Designing a minibinder for YtxJ

The target is the bacillithiol system protein YtxJ from Neolewinella agarilytica.

Target sequence: MNWHHITSVNDIETIIDRSRVVPCLILKHSTRCPISSMAKNRLEMSWDINEEELDTYFLDLIRYRDVSNQIAATFGVQHESPQAILIKDGQAIYDASHLNIRIDDLRLAQSQDT

Starting binder sequence: SARERRVAARLYGYAKILKDKVRALGLTSKADKRRLVREYLAKNISRSDPDFYPPSIEYSEEEYADKANEYVGAALYFVERLLQ

Modelled complex:
Amino acid sequence: MNWHHITSVNDIETIIDRSRVVPCLILKHSTRCPISSMAKNRLEMSWDINEEELDTYFLDLIRYRDVSNQIAATFGVQHESPQAILIKDGQAIYDASHLNIRIDDLRLAQSQDT
Amino acid sequence: SARERRVAARLYGYAKILKDKVRALGLTSKADKRRLVREYLAKNISRSDPDFYPPSIEYSEEEYADKANEYVGAALYFVERLLQ
């Protein structure tokens, strides 16, 4: 899997537009924190979704706090860290936090769309 | 990394103690369990702890808050699995 890095609030609009083509996963990650590293590693080690079926985006929430706040406001999802948010058609259809971030739940949320 | 494993192991150790406290207090809501976990970790993990807060890094108050919430979330995850 390949992470697209979010570095500005303008990237949020790009994600919204892209989510109308394929679902977009945003992972908010606190760099230098072991729990965020574990959550990311668990996703990477278990990842089995084709790149053409779901796009993945990474946010360093320590460096880009303003973008993190804008994501919470835009999609109406209370900030947590680490946090996974699945976006489809410009809307958050699923979120999970901490060690509850699991690929099985992402696959289920993706398949239950609309 | 070795630090990540030590942090996870220490949080699991705290969770074993916290599980017993949750049972003794009869806490059933996730919010009440999370509050207990947060209070316990705040008393038992110093901001100068070399595993949880490596001294080579300067942390803002927002960074401290995010890291503390991450540790609380992980410990609560372990507590809930141990209660099952």

All structures and binding outcomes described here are computed predictions, not measurements.

What happens when the starting binder, the first parent sequence, receives E4P, E62A and E70D?

Result: The design is inferior by the score and is set aside. Neither it nor the parent sequence can be placed reliably on the target, so contacts cannot explain the difference.

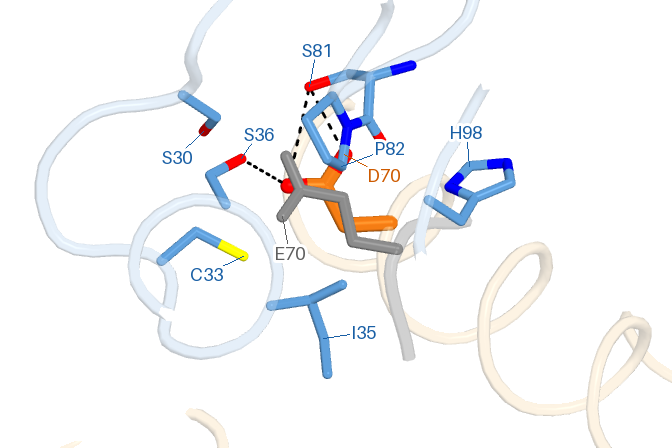
Binder substitution E70D is shown with the old side chain in gray, the new one in orange, and target residues, including S36 and S81, in blue. Each close-up shows one of several predicted models, with close polar atoms joined by dashes; the text follows the consensus of the predictions, so the two can differ.

How does the starting binder fare with E62Y and G73H?

Result: This design is superior by the score and becomes the parent sequence. The model now settles on a binding position, with the binder's third helix placing Y62 against target I62 and R65, and H73 against target H98. Either new ring could contribute to the gain.

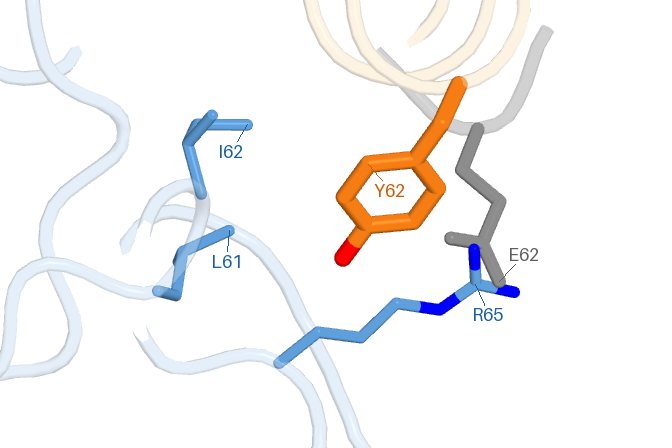
Binder substitution E62Y is shown with target L61, I62 and R65.

What do E70K and Y71A do in the third helix?

Result: The design is far inferior by the score, and its placement becomes uncertain. In the parent sequence, binder E70 hydrogen-bonds to target S36 and S81, while binder Y71 covers target C33, P34 and I35. Lysine cannot accept those bonds, and alanine offers little surface, which probably explains the drop.

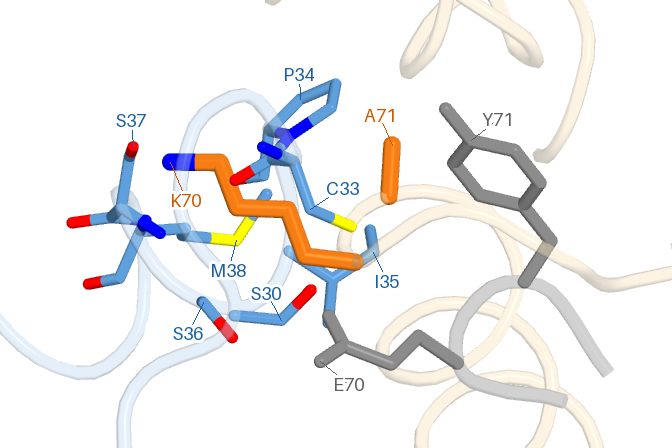
Binder substitutions E70K and Y71A are overlaid on the parent's pose near target C33, P34, I35 and S36.

How does a design with R3A, E63D and H73Y compare?

Result: It is inferior by the score, with no dependable binding position. Beforehand, binder R3 touches target P34, binder H73 meets target H98, and binder E63 forms a salt bridge with target R32. Aspartate keeps the charge with less reach, but its effect is not isolated.

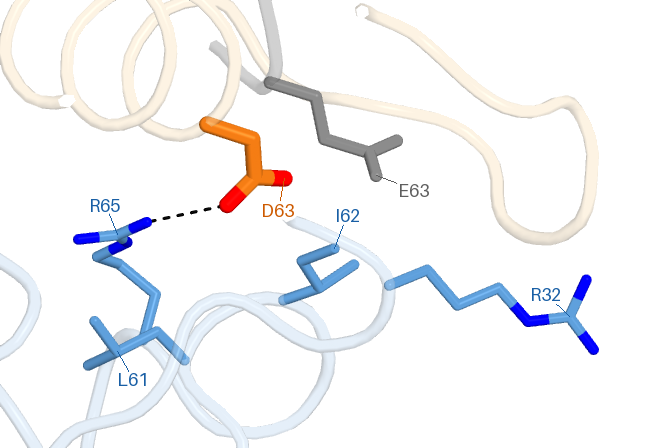
Binder substitution E63D appears with target R32, I62 and R65.

What follows from V7S, Y77F and F78L?

Result: By the score, this design is far inferior, and its interface is unresolved. The parent sequence rests first-helix V7 on target P34 and third-helix Y77 and F78 on target L99. Smaller or more polar side chains may cover these nonpolar spots less well.

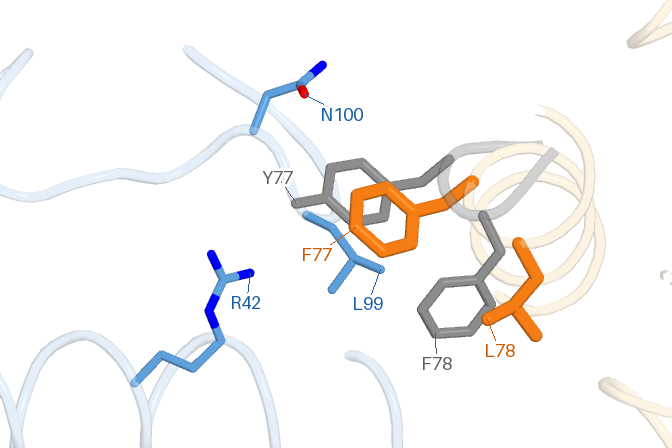
Binder substitutions Y77F and F78L appear with target R42, L99 and N100.

What if the substitutions are V7A, E63R and F78Q?

Result: The design is far inferior by the score and cannot be positioned with confidence. Arginine at binder position 63 puts a positive charge where glutamate paired with target R32, suggesting repulsion. The other changes reduce the nonpolar surface available to target P34 and L99.

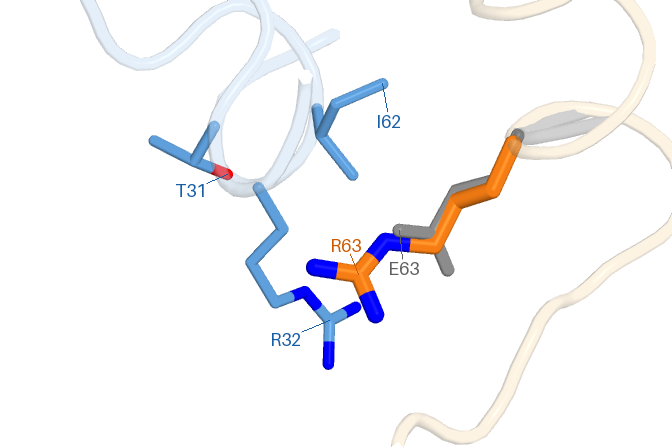
Binder substitution E63R is overlaid on the parent's pose near target T31, R32 and I62.

How does the binder respond to E4M, A8F and Y77S?

Result: It is far inferior by the score, with no clear placement. In the parent sequence, E4 lies against target P34 and S37, and binder A8 grazes target M38. Phenylalanine may be too bulky there, while Y77S removes a ring from target L99.

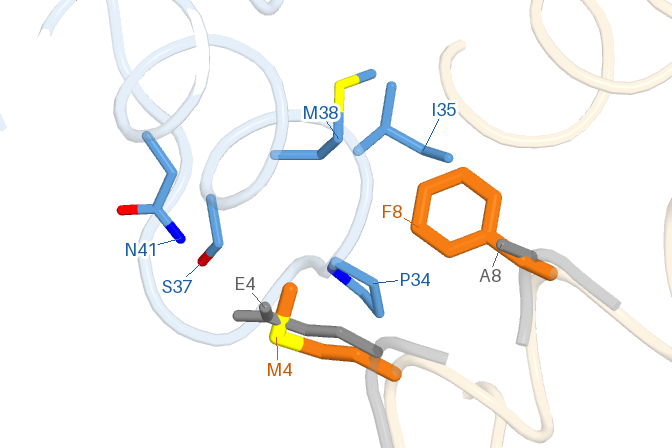
Binder substitutions E4M and A8F are shown with target P34, S37 and M38.

Do E4K, E63N and D66S help or hurt?

Result: Together they are far inferior by the score, leaving the interface uncertain. The binder gives up three acidic side chains: E4 beside target P34 and S37, E63 paired with target R32, and D66 hydrogen-bonded to target S30 and S81. Any of these losses could matter.

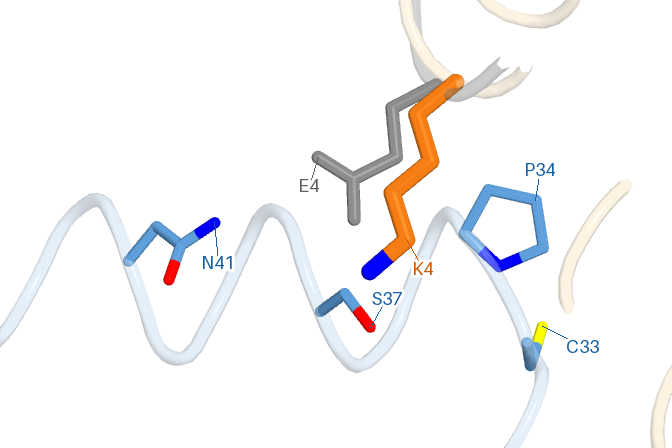
Binder substitution E4K is overlaid on the parent's pose near target P34, S37 and N41.

What comes of three nonpolar replacements, R3L, K67M and H73L?

Result: The design is far inferior by the score and lacks a reliable binding position. Binder K67 had hydrogen-bonded to target S30 and the backbone of target T31. Methionine cannot donate such bonds, though the changes facing target P34 and H98 could equally be responsible.

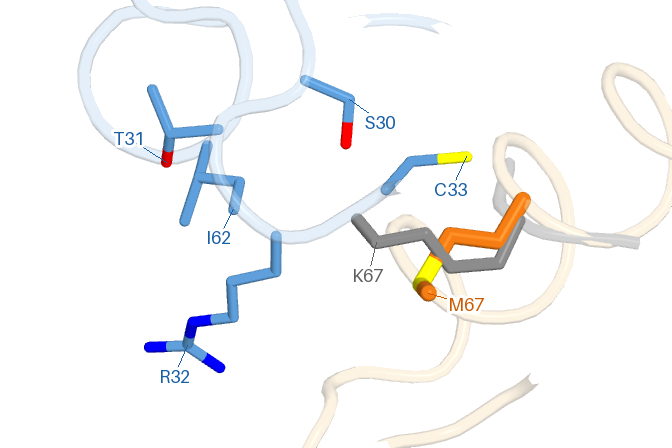
Binder substitution K67M appears with target S30, T31 and C33.

Where do K30V, Y62I and F78N leave the binder?

Result: It is far inferior by the score, and its placement is doubtful. Binder K30, in the second helix, has no lasting target contact in the parent sequence. The likelier cost is losing the binder's rings at Y62, against target I62 and R65, and F78, against target L99.

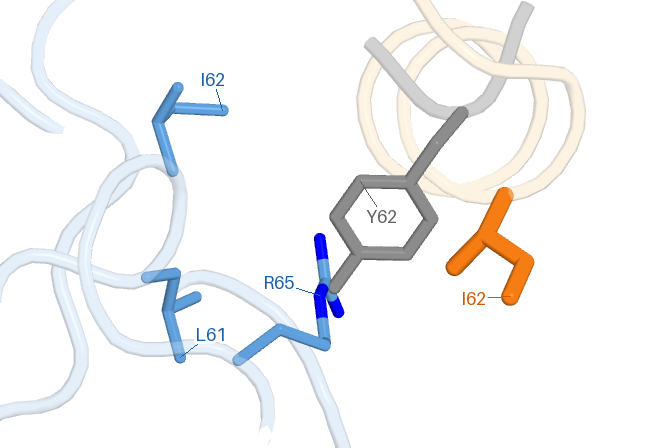
Binder substitution Y62I appears with target L61, I62 and R65.

What is the effect of R3M, E63T and D66E?

Result: The design is about level by the score, so the parent sequence stays. Binder M3 still touches target P34, and binder T63 keeps target I62 but loses the salt bridge. The longer binder E66 trades bonds to target S30 and S81 for one to target H79 and also reaches target L61. Binder K67 shifts its bonding to the backbone of target R32. Gains and losses may cancel.

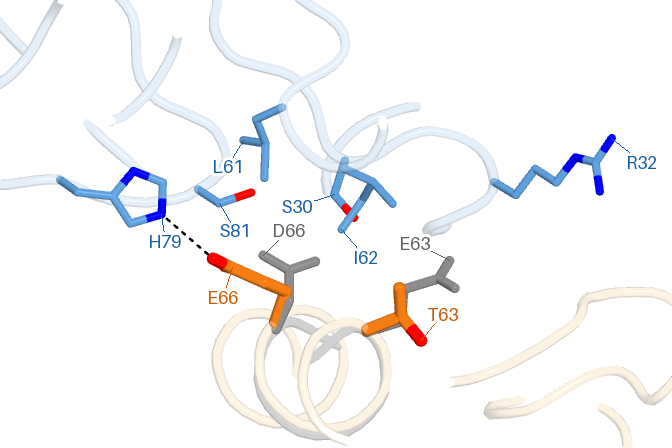
Binder substitutions D66E and E63T are shown with target R32, L61, I62 and H79.

How do A8E, Y62N and F78L work together?

Result: This combination is far inferior by the score, with no trustworthy interface. A8E introduces a charge near the nonpolar target M38, while the other substitutions remove rings from target I62, R65 and L99. Poorer packing is a plausible cause.

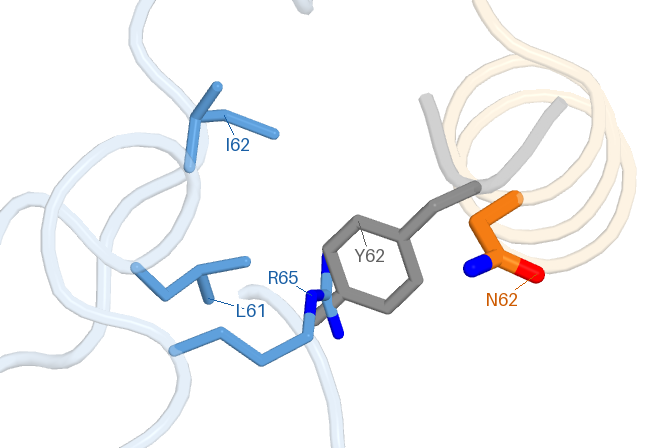
Binder substitution Y62N is shown with target L61, I62 and R65.

What about D66S, A74V and Y77F, all in the third helix?

Result: The design is far inferior by the score, and the model cannot place it securely. Binder A74 sits against target I35 in the parent sequence, where valine may crowd it. Serine at binder position 66 may also fall short of target S30 and S81.

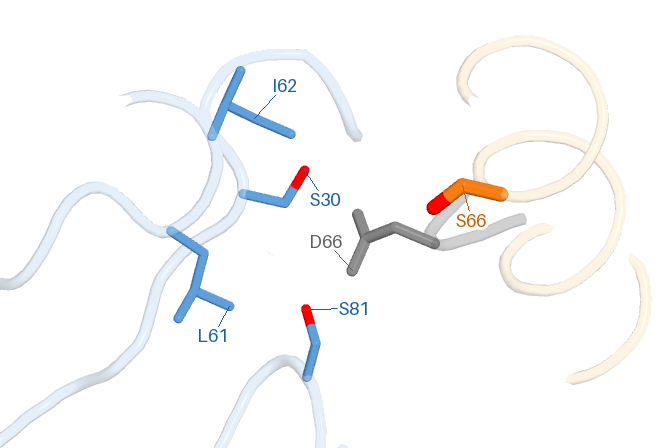
Binder substitution D66S appears with target S30, I62 and S81.

What changes with just A74S and F78A?

Result: By the score, the design is far inferior, and its binding position is unclear. A hydroxyl arrives where the binder met target I35, and a ring disappears from target L99. Both changes seem poorly suited to these hydrophobic partners.

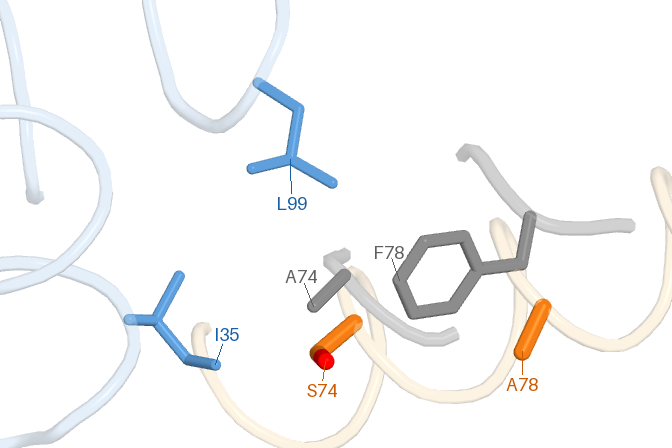
Binder substitutions A74S and F78A appear with target I35 and L99.

How does the binder fare with Y64R, K67N and H73G?

Result: It is far superior by the score, and all three substitutions enter the parent sequence. Binder N67 keeps contact with target C33 but loses lysine's hydrogen bonds. Binder G73 only brushes target H98, showing that the histidine is dispensable here, and binder position 64 makes no stable contact before or after.

Elsewhere, the backbone of binder E58 gains a hydrogen bond to target R32, and binder A74 and Y77 reach target L99 and N100, respectively. Smaller side chains at 67 and 73 may let the helix settle more closely, though no single substitution can be credited.

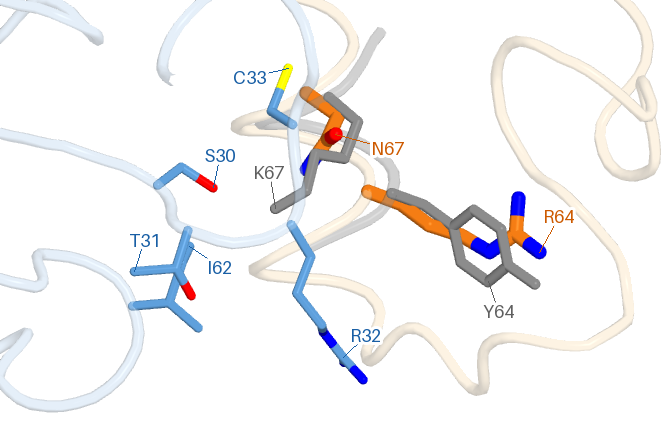
Binder substitutions K67N and Y64R are shown with target S30, T31, R32 and C33.

What do S48D and Y62E do to this parent sequence?

Result: The design is far inferior by the score and is dropped. Binder position 48, in a loop, has no persistent target contact either way. Binder E62 only skims target R65, whereas tyrosine lay against both target I62 and R65. Binder D66 also leaves target S30 and S81 for a salt bridge with target R65. The lost ring probably costs more than this charge pair returns.

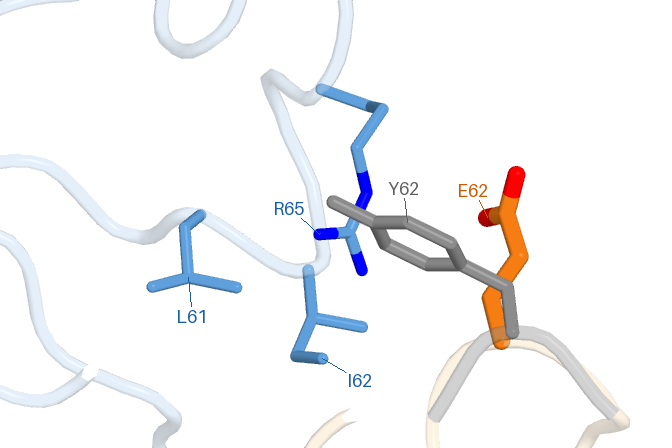
Binder substitution Y62E appears with target L61, I62 and R65.

What happens with R3Q, G13E and D66Q?

Result: The design is superior by the score and becomes the parent sequence. Binder Q66 exchanges bonds to target S30 and S81 for one to target H79 and lies against target L61 and I62, while binder N67 picks up the bond to target S30. Binder Q3 stays on target P34 but loses arginine's bond to the backbone of target R32, and binder position 13 remains without a regular partner. The new arrangement at 66 and 67 may explain the gain, but it is not tested alone.

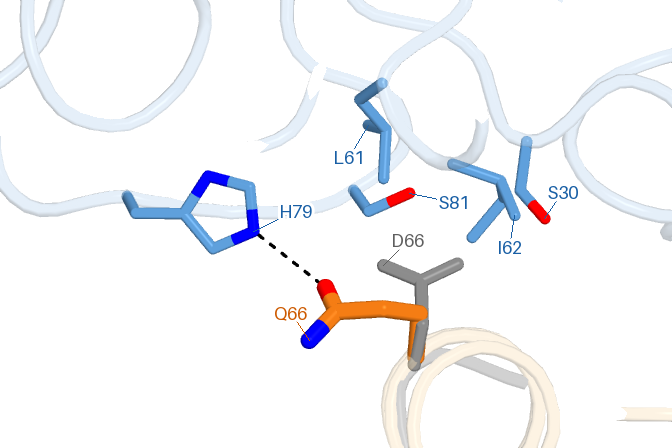
Binder substitution D66Q is shown with target S30, L61, I62, H79 and S81.

This design is the best overall, far superior to the start by the score and with a confidently predicted interface. It carries R3Q, G13E, E62Y, Y64R, D66Q and K67N.

Final binder sequence: SAQERRVAARLYEYAKILKDKVRALGLTSKADKRRLVREYLAKNISRSDPDFYPPSIEYSEYERAQNANEYVGAALYFVERLLQ

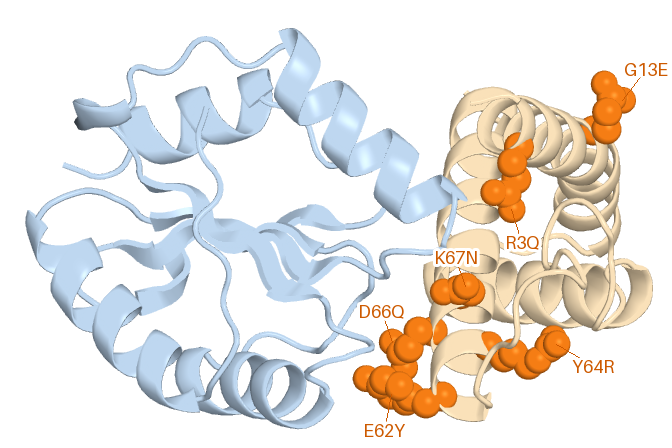
The final complex shows the target in pale blue, the binder in pale orange, and side chains that differ from the start as orange spheres.

The predictions favor an interface carried by the binder's third helix, with a polar center and aromatic residues at both ends. In the center, binder E70 accepts hydrogen bonds from target S36 and S81, and the binder amides Q66 and N67 bond to target H79 and S30. The favored binder rings are Y62 on target I62 and R65, Y71 on target C33 to I35, and Y77 and F78 on target L99. Small residues appear to suit binder positions 73 and 74.

Around this core, binder E63 pairs with target R32, although threonine is tolerated in one combination. The binder's first helix covers target P34, S37 and M38 with polar Q3 and E4 and compact, nonpolar V7 and A8.

Because every design combines substitutions, the warnings are inferences. The predictions disfavor removing the interface's tyrosine and phenylalanine rings, placing positive charge at binder positions 4, 63 or 70, shortening position 66 to serine, and adding bulk or polarity at positions 8 and 74.